# Side-chain edits in a minibinder against RecX

The target is the regulatory protein RecX from Ferrimonas.

Target sequence: MSVIQTAVGILSRRDHSKAELKQKLHQRGFSVSEIEESVAQCDEWGYLDDGRFAMGYARSRALSGQGPQKIRQELKLKRVAPHLIEAALNQSELDWWQLCGDLAERRAHKFDLCDYHGRQKAFRFLMGRGFESDQIREALSALQQD

Starting binder sequence: PEEIKREVREILKKLQGIAADEGATEEEKERRKKSLIEEAKALQKKAAPYPAFYDLLEEVIKVIGLSDEEIAKAFDRLMEKLMRQ

Co-folded model of the target and the binder:
Amino acid sequence: MSVIQTAVGILSRRDHSKAELKQKLHQRGFSVSEIEESVAQCDEWGYLDDGRFAMGYARSRALSGQGPQKIRQELKLKRVAPHLIEAALNQSELDWWQLCGDLAERRAHKFDLCDYHGRQKAFRFLMGRGFESDQIREALSALQQD
Amino acid sequence: PEEIKREVREILKKLQGIAADEGATEEEKERRKKSLIEEAKALQKKAAPYPAFYDLLEEVIKVIGLSDEEIAKAFDRLMEKLMRQ
């Protein structure tokens, strides 16, 4: 199967960043020149769009409980341009304050929020998910107001 | 007309995806091809005001019924026809 047929086959299953597709084609044993040619052709056909990829990626990761700082780093590793990353993170479908609060509420039973150490553990958990400090503070304060 | 072109592009991507799927059984591929034919026929009705897209979709529907090798050979030709629209 040619490099272009393989590339379109990969893209038919889900969206990819350009860098992600290049990596998969490299793993399939195609040469650098074959990969670059097929990626350019898929781009021209509209089958590749790093902005569209970033938008969908951010939505999917947010729904699984990941915060904006973690998603930003993941998109950087996928070689998405910074302005496309920020556009994806600022899309109207993503309310990070609400998403942080929703996650904190779902996990409230795992932490003793009346206890200082329990509150610190909850903070570290949400920070590890990639939420920002002000988002976390608001989320935890809301839960403590009954 | 730009929206119809985009939808035809998606049908062609799905078609090549079926032909390229080495892990799928023949029964799975036939089910996906039948579903894709229905999608293409629905789009062809929307494309009635645009004879070039209508005729291209008729050709696409015929190609879906072919073998995986024949689909792969036809893909480049069909994509070239689409991009000229």

The structures and binding effects described here may be plausible, but all are computed and none is measured.

## 1. Leu12→Met

Leu12→Met, in the binder's first helix, scores below its parent, the starting sequence. Leu12 only grazes target Tyr47, and with methionine the binder can no longer be placed on RecX with confidence. So marginal a contact explains little, though the branched leucine may help hold the binder's own helices together. The edit is dropped.

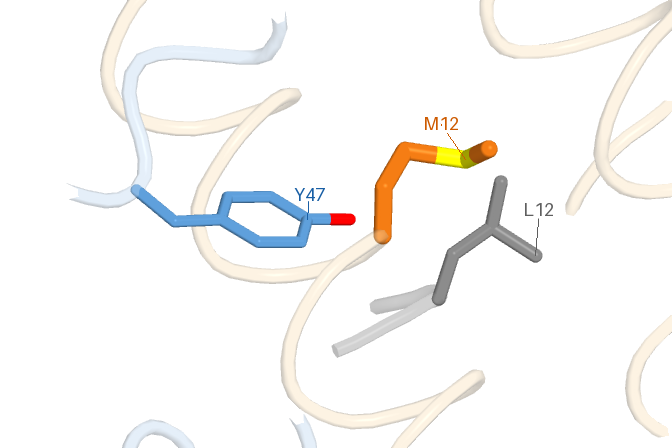
Leu12→Met beside target Tyr47, with the old side chain in gray, the new one in orange and the target residue in blue. Here and below, any dashes link polar atoms that lie close in one sampled model; the text goes by what most predictions agree on, which may be fewer bonds.

## 2. Ala72→Asn

Predicted binding is essentially unchanged by Ala72→Asn in helix 4. Alanine lightly brushes target Gln5, whereas asparagine finds no lasting partner. Elsewhere, binder Arg9 gains packing against target Gly46 but loses its backbone hydrogen bond to target Tyr47. Binder Gln16 now bonds to that tyrosine and meets target Trp45, while binder Phe75 and Met83 let go of target Val8 and Trp45, respectively. These gains and losses may cancel, and the parent is retained.

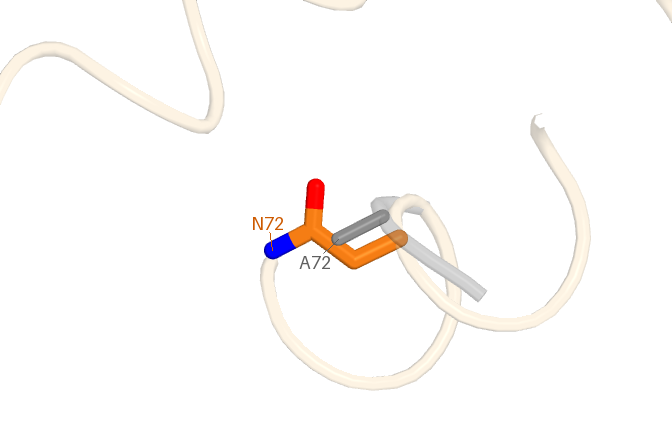
Ala72→Asn, with the parent overlaid on the new pose and no target residue near enough to show.

## 3. Ser35→Ala

The Ser35→Ala design comes out behind in the prediction. Ser35 lies in helix 2 and has no stable contact with RecX, yet removing its hydroxyl leaves the binding pose uncertain. The contacts do not explain this result, and serine stays.

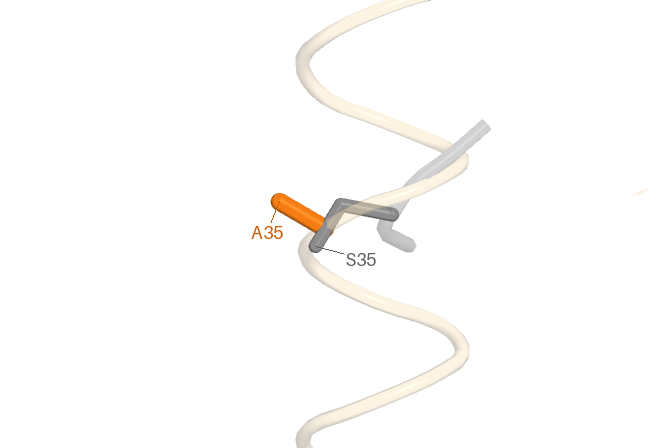
Ser35→Ala, with no target residue within drawing range.

## 4. Asp76→Leu

With Asp76→Leu in helix 4, predicted binding is reduced. The aspartate makes only glancing contact with target Trp45. Leucine replaces its charge with a nonpolar surface, but the design has no reliable pose to show what that surface meets. The edit is not adopted on this parent.

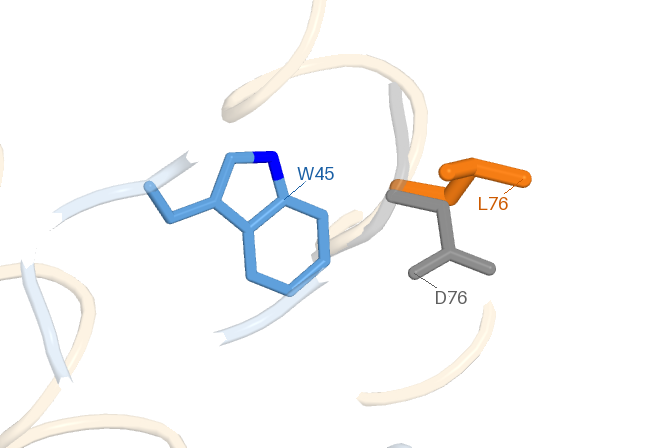
Asp76→Leu near target Trp45, with the variant superimposed on the parent's pose.

## 5. Glu58→Lys

Glu58→Lys, a charge reversal in helix 3, scores below the parent. The glutamate has no consistent partner on the target, and the lysine design lacks a well-defined binding position. Altered electrostatics within the binder could be responsible, but the contacts offer no evidence. Glutamate is kept.

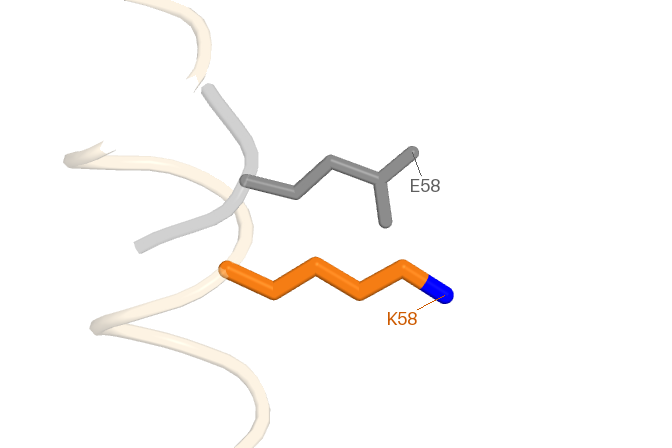
The site of Glu58→Lys, too far from the target for any of its residues to appear.

## 6. Phe75→Met

Predicted binding is reduced when helix 4 carries Phe75→Met. In the parent, the phenyl ring rests against target Val8 and Trp45; with methionine, the arrangement of the complex becomes doubtful. Both side chains are hydrophobic, which suggests that this patch prefers a broad, rigid ring to a slender, flexible chain. The parent stands.

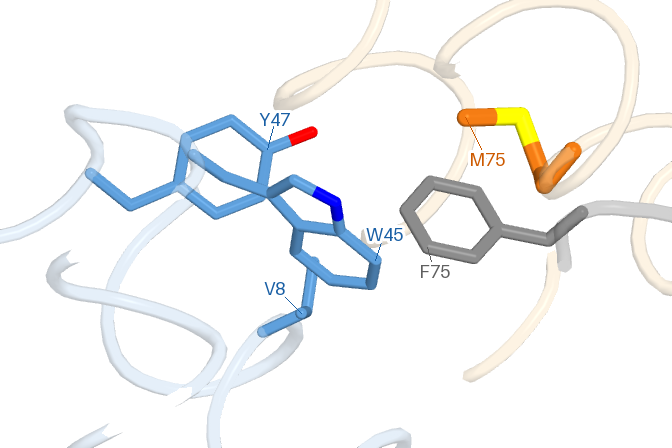
Phe75→Met among target Val8, Trp45 and Tyr47.

## 7. Ala20→Arg

Ala20→Arg, toward the end of helix 1, comes out behind in the prediction. The alanine's methyl group sits against target Met1, while the arginine design yields no trustworthy pose. A long, charged side chain probably fits poorly where the two proteins approach so closely. Alanine remains.

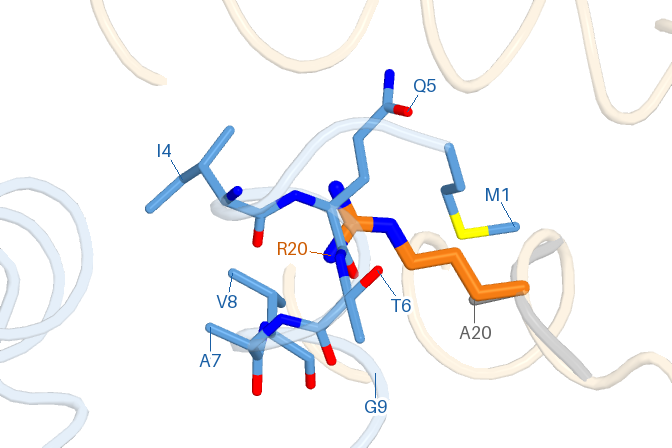
Ala20→Arg overlaid on the parent's pose, near target residues including Met1, Ile4, Gln5 and Val8.

## 8. Gln16→Lys

The design with Gln16→Lys in helix 1 scores below the parent. Glutamine lies against target Gln5 and Val8, but no dependable contacts can be assigned to lysine. One reading is that a positive charge is costly beside the nonpolar valine, where it would be partly shielded from water. The edit is discarded.

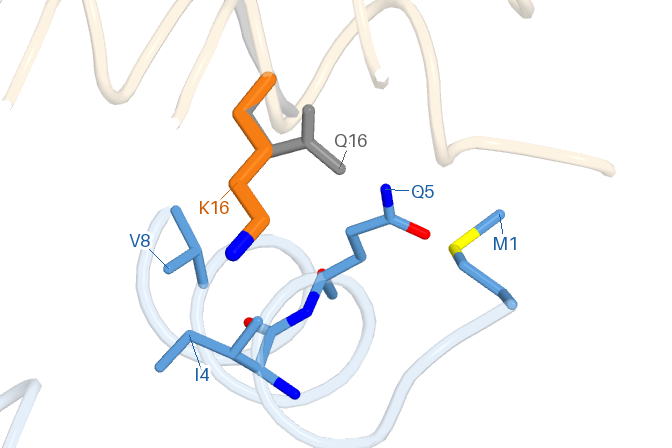
Gln16→Lys placed on the parent's pose, with target Met1, Ile4, Gln5 and Val8.

## 9. Arg9→Val

Arg9→Val reduces predicted binding. From helix 1, Arg9 hydrogen-bonds to the backbone of target Trp45 and engages target Tyr47 through both packing and a backbone hydrogen bond. The valine design cannot be positioned reliably. Valine is short, has no side-chain donor and is less suited to a helix, so it plausibly gives up both reach and polar anchoring. Arginine is retained.

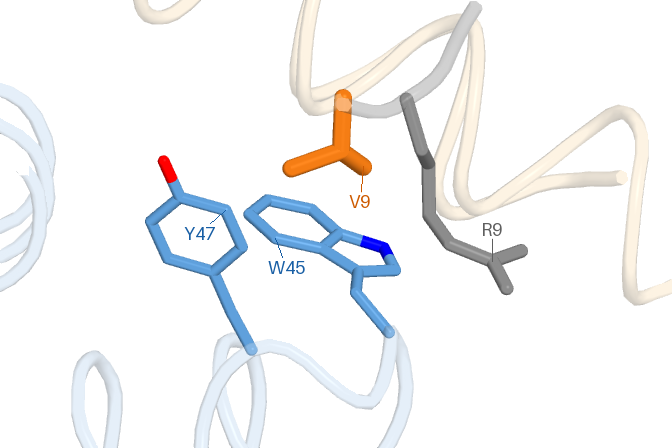
Arg9→Val next to target Trp45 and Tyr47.

## 10. Phe75→Tyr

Phe75→Tyr puts the design behind the parent in the prediction. Tyrosine preserves the ring that meets target Val8 and Trp45, yet the modelled pose becomes uncertain. Its hydroxyl may crowd the patch or be buried without a partner. Taken with the methionine result, this points to a preference for a ring that is wholly nonpolar, and phenylalanine stays.

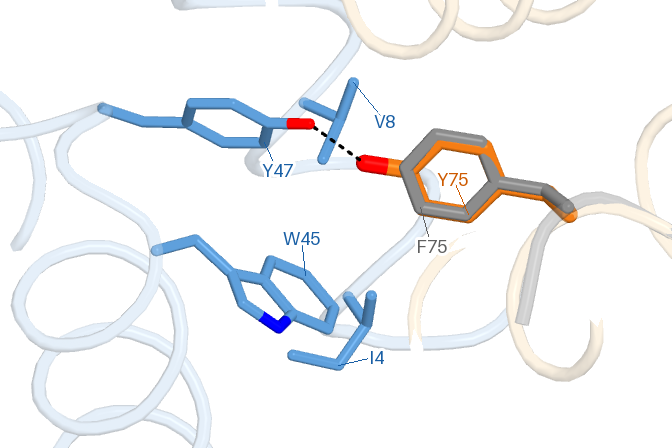
Phe75→Tyr with target Ile4, Val8, Trp45 and Tyr47.

## 11. Lys13→Leu

After Lys13→Leu in helix 1, predicted binding is reduced. The parent's lysine leans against target Ser12 and Tyr47, whereas the leucine design has no convincing placement. Lysine can pack with its methylene chain while leaving its charged tip in water, an arrangement that the shorter, branched leucine may be unable to copy. The edit is set aside.

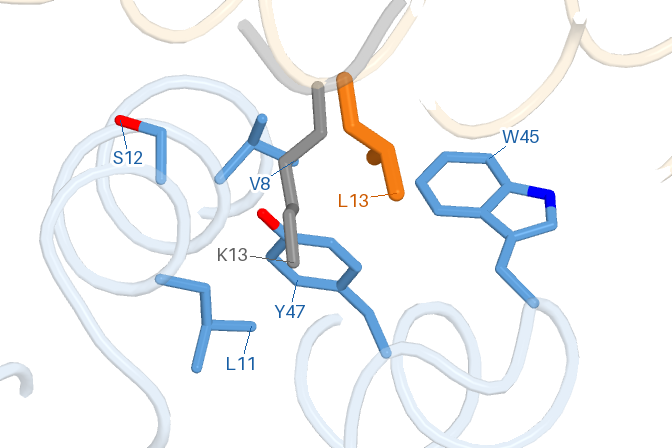
Lys13→Leu alongside target Val8, Leu11, Ser12, Trp45 and Tyr47.

## 12. Gln16→Met

Gln16→Met scores far above the parent. Methionine packs against the same target residues as glutamine, Gln5 and Val8, so the gain seems to lie in the quality of the contact. It has a similar length but exchanges a polar amide for a thioether, which is cheaper to remove from water and better matched to valine. The setback with charged lysine fits this reading. This design becomes the parent.

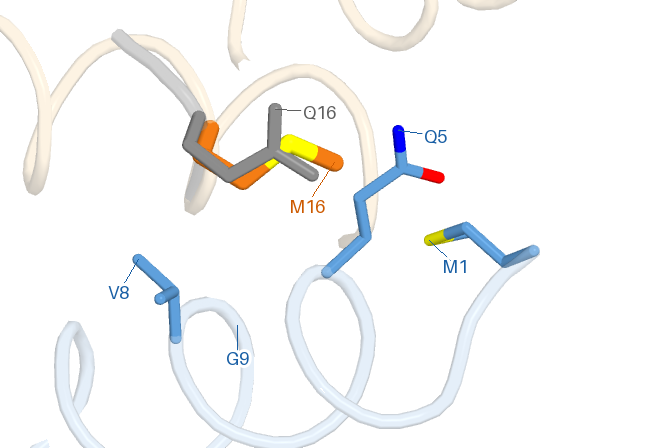
Gln16→Met facing target Met1, Gln5, Val8 and Gly9.

## 13. Pro49→Gly

Pro49→Gly scores about level with the new parent. The position lies in a binder loop, and neither residue keeps up a contact with RecX. Exchanging a rigid residue for a very flexible one appears to matter little here, and the edit is not carried forward.

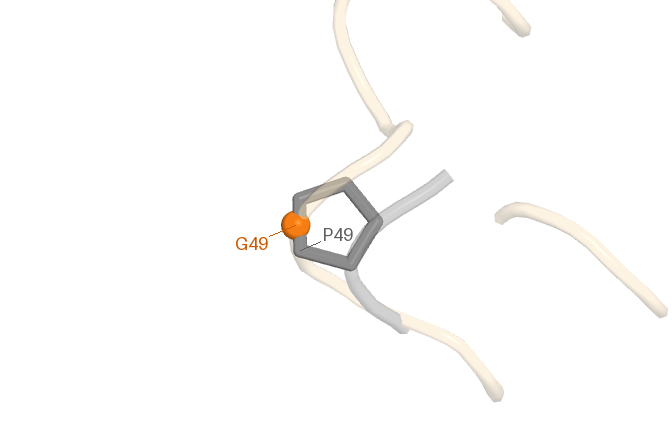
Pro49→Gly, with no target residue close enough for display.

## 14. Ser67→Pro

Ser67→Pro leaves predicted binding roughly unchanged. This is another binder loop position, with no persistent target contact before or after the edit. The loop seems to accommodate proline's restricted backbone without benefiting from it, so the parent keeps serine.

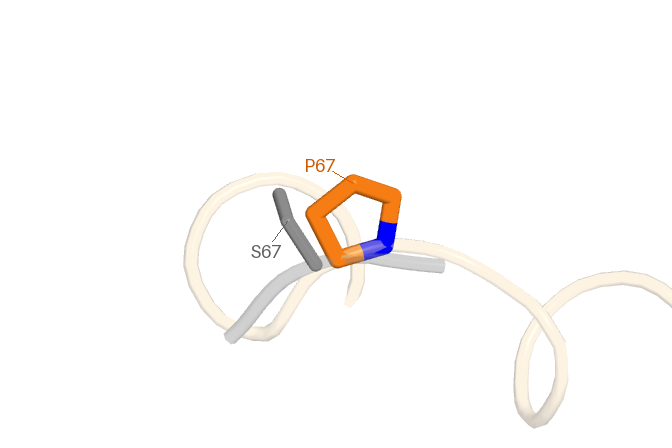
The Ser67→Pro site, without any nearby target residue to draw.

## 15. Met79→Pro

With Met79→Pro, the design comes out far behind in the prediction. Met79 spans target Trp45 and Tyr47 from helix 4, whereas proline reaches only the tryptophan. Proline also lacks the backbone NH needed for helical hydrogen bonding, so it may distort this binding helix. New packing of binder Arg9 against target Gly46, and of binder Met83 against target Glu44, does not make up the loss. Methionine is kept.

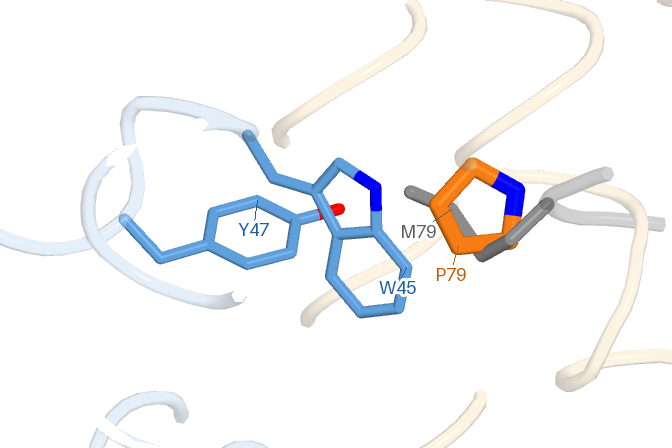
Met79→Pro opposite target Trp45 and Tyr47.

## 16. Met16→Trp

Predicted binding is greatly reduced by Met16→Trp. Tryptophan keeps methionine's contacts with target Gln5 and Val8, adds target Met1 and hydrogen-bonds to the backbone of that Gln5. However, binder Ala20 loses its contact with target Met1, and the parent's salt bridge from binder Asp21 to target Arg13 disappears. The bulky indole probably makes its own contacts at the expense of the fit farther along the chain. Met16 remains.

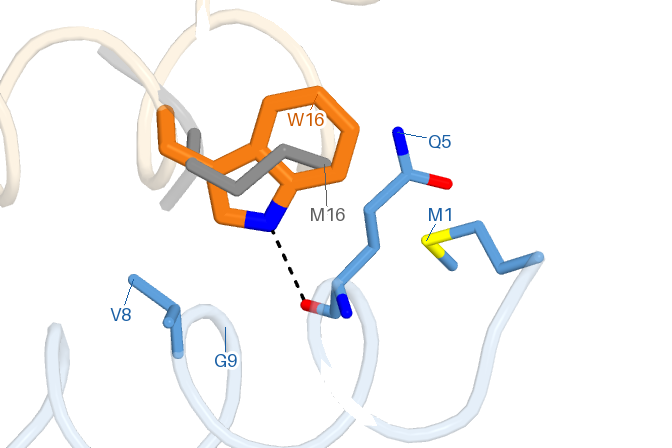
Met16→Trp beside target Met1, Gln5, Val8 and Gly9.

## 17. Asp76→Leu

Asp76→Leu, now made on the parent containing Met16, improves predicted binding. Here the aspartate scarcely reaches target Ile4, while leucine packs against it, pairing two aliphatic side chains. The same edit scores below its parent in design 4, where the aspartate instead grazes target Trp45. Since the two parents differ only at position 16, Met16 may settle the binder into a position from which leucine can use Ile4. The edit is kept.

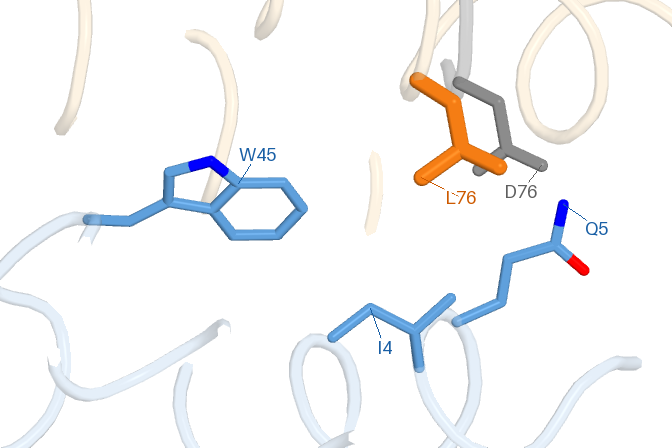
Asp76→Leu with target Ile4, Gln5 and Trp45.

## The resulting binder

The best design overall is design 17, Gln16→Met + Asp76→Leu. It comes out far ahead of the starting sequence in the prediction, and its interface is modelled with confidence.

Final binder sequence: PEEIKREVREILKKLMGIAADEGATEEEKERRKKSLIEEAKALQKKAAPYPAFYDLLEEVIKVIGLSDEEIAKAFLRLMEKLMRQ

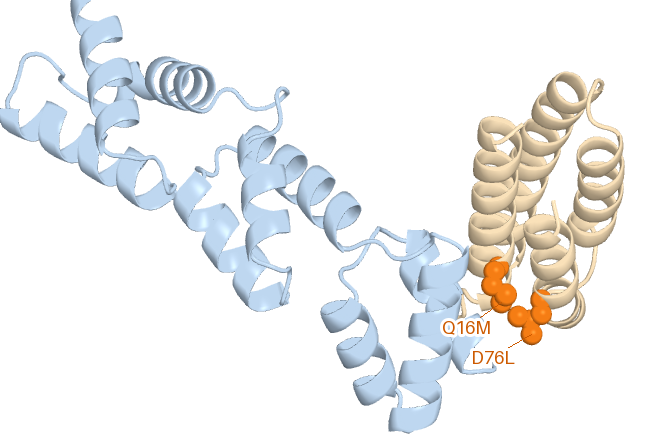
The whole final complex, with RecX in pale blue, the binder in pale orange and the side chains from Gln16→Met + Asp76→Leu as orange spheres.

## What RecX wants from a binder

The predictions favor a binder that covers a largely nonpolar target surface, centered on Ile4, Val8, Trp45 and Tyr47, with two helices. On binder helix 1, they favor a flexible, uncharged methionine at position 16, which in the final complex meets target Met1, Gln5 and Val8, and a small alanine at position 20 against target Met1. Long side chains with polar tips suit positions 9 and 13: arginine bonds to the backbone of target Trp45, and lysine lies along target Leu11, Ser12 and Tyr47. Just beyond the helix, binder Asp21 pairs with target Arg13, although no edit tests that bridge alone.

On helix 4, the favored residues are hydrophobic: phenylalanine at 75 for target Val8 and Trp45, methionine at 79 for target Trp45 and Tyr47, and, with Met16 present, leucine at 76 for target Ile4. Binder Met83 also touches target Trp45, and binder Ala72 makes a backbone hydrogen bond to target Gln5.

The predictions disfavor a positive charge or a bulky ring at binder position 16, arginine at 20, shorter aliphatic residues at 9 and 13, methionine or tyrosine at 75, and proline at 79. Helical positions with little or no target contact also call for care, since the edits at 12, 35 and 58 all reduce predicted binding, while the two loop edits are tolerated. Added hydrophobic surface is favored only where its size and shape fit the surrounding contacts.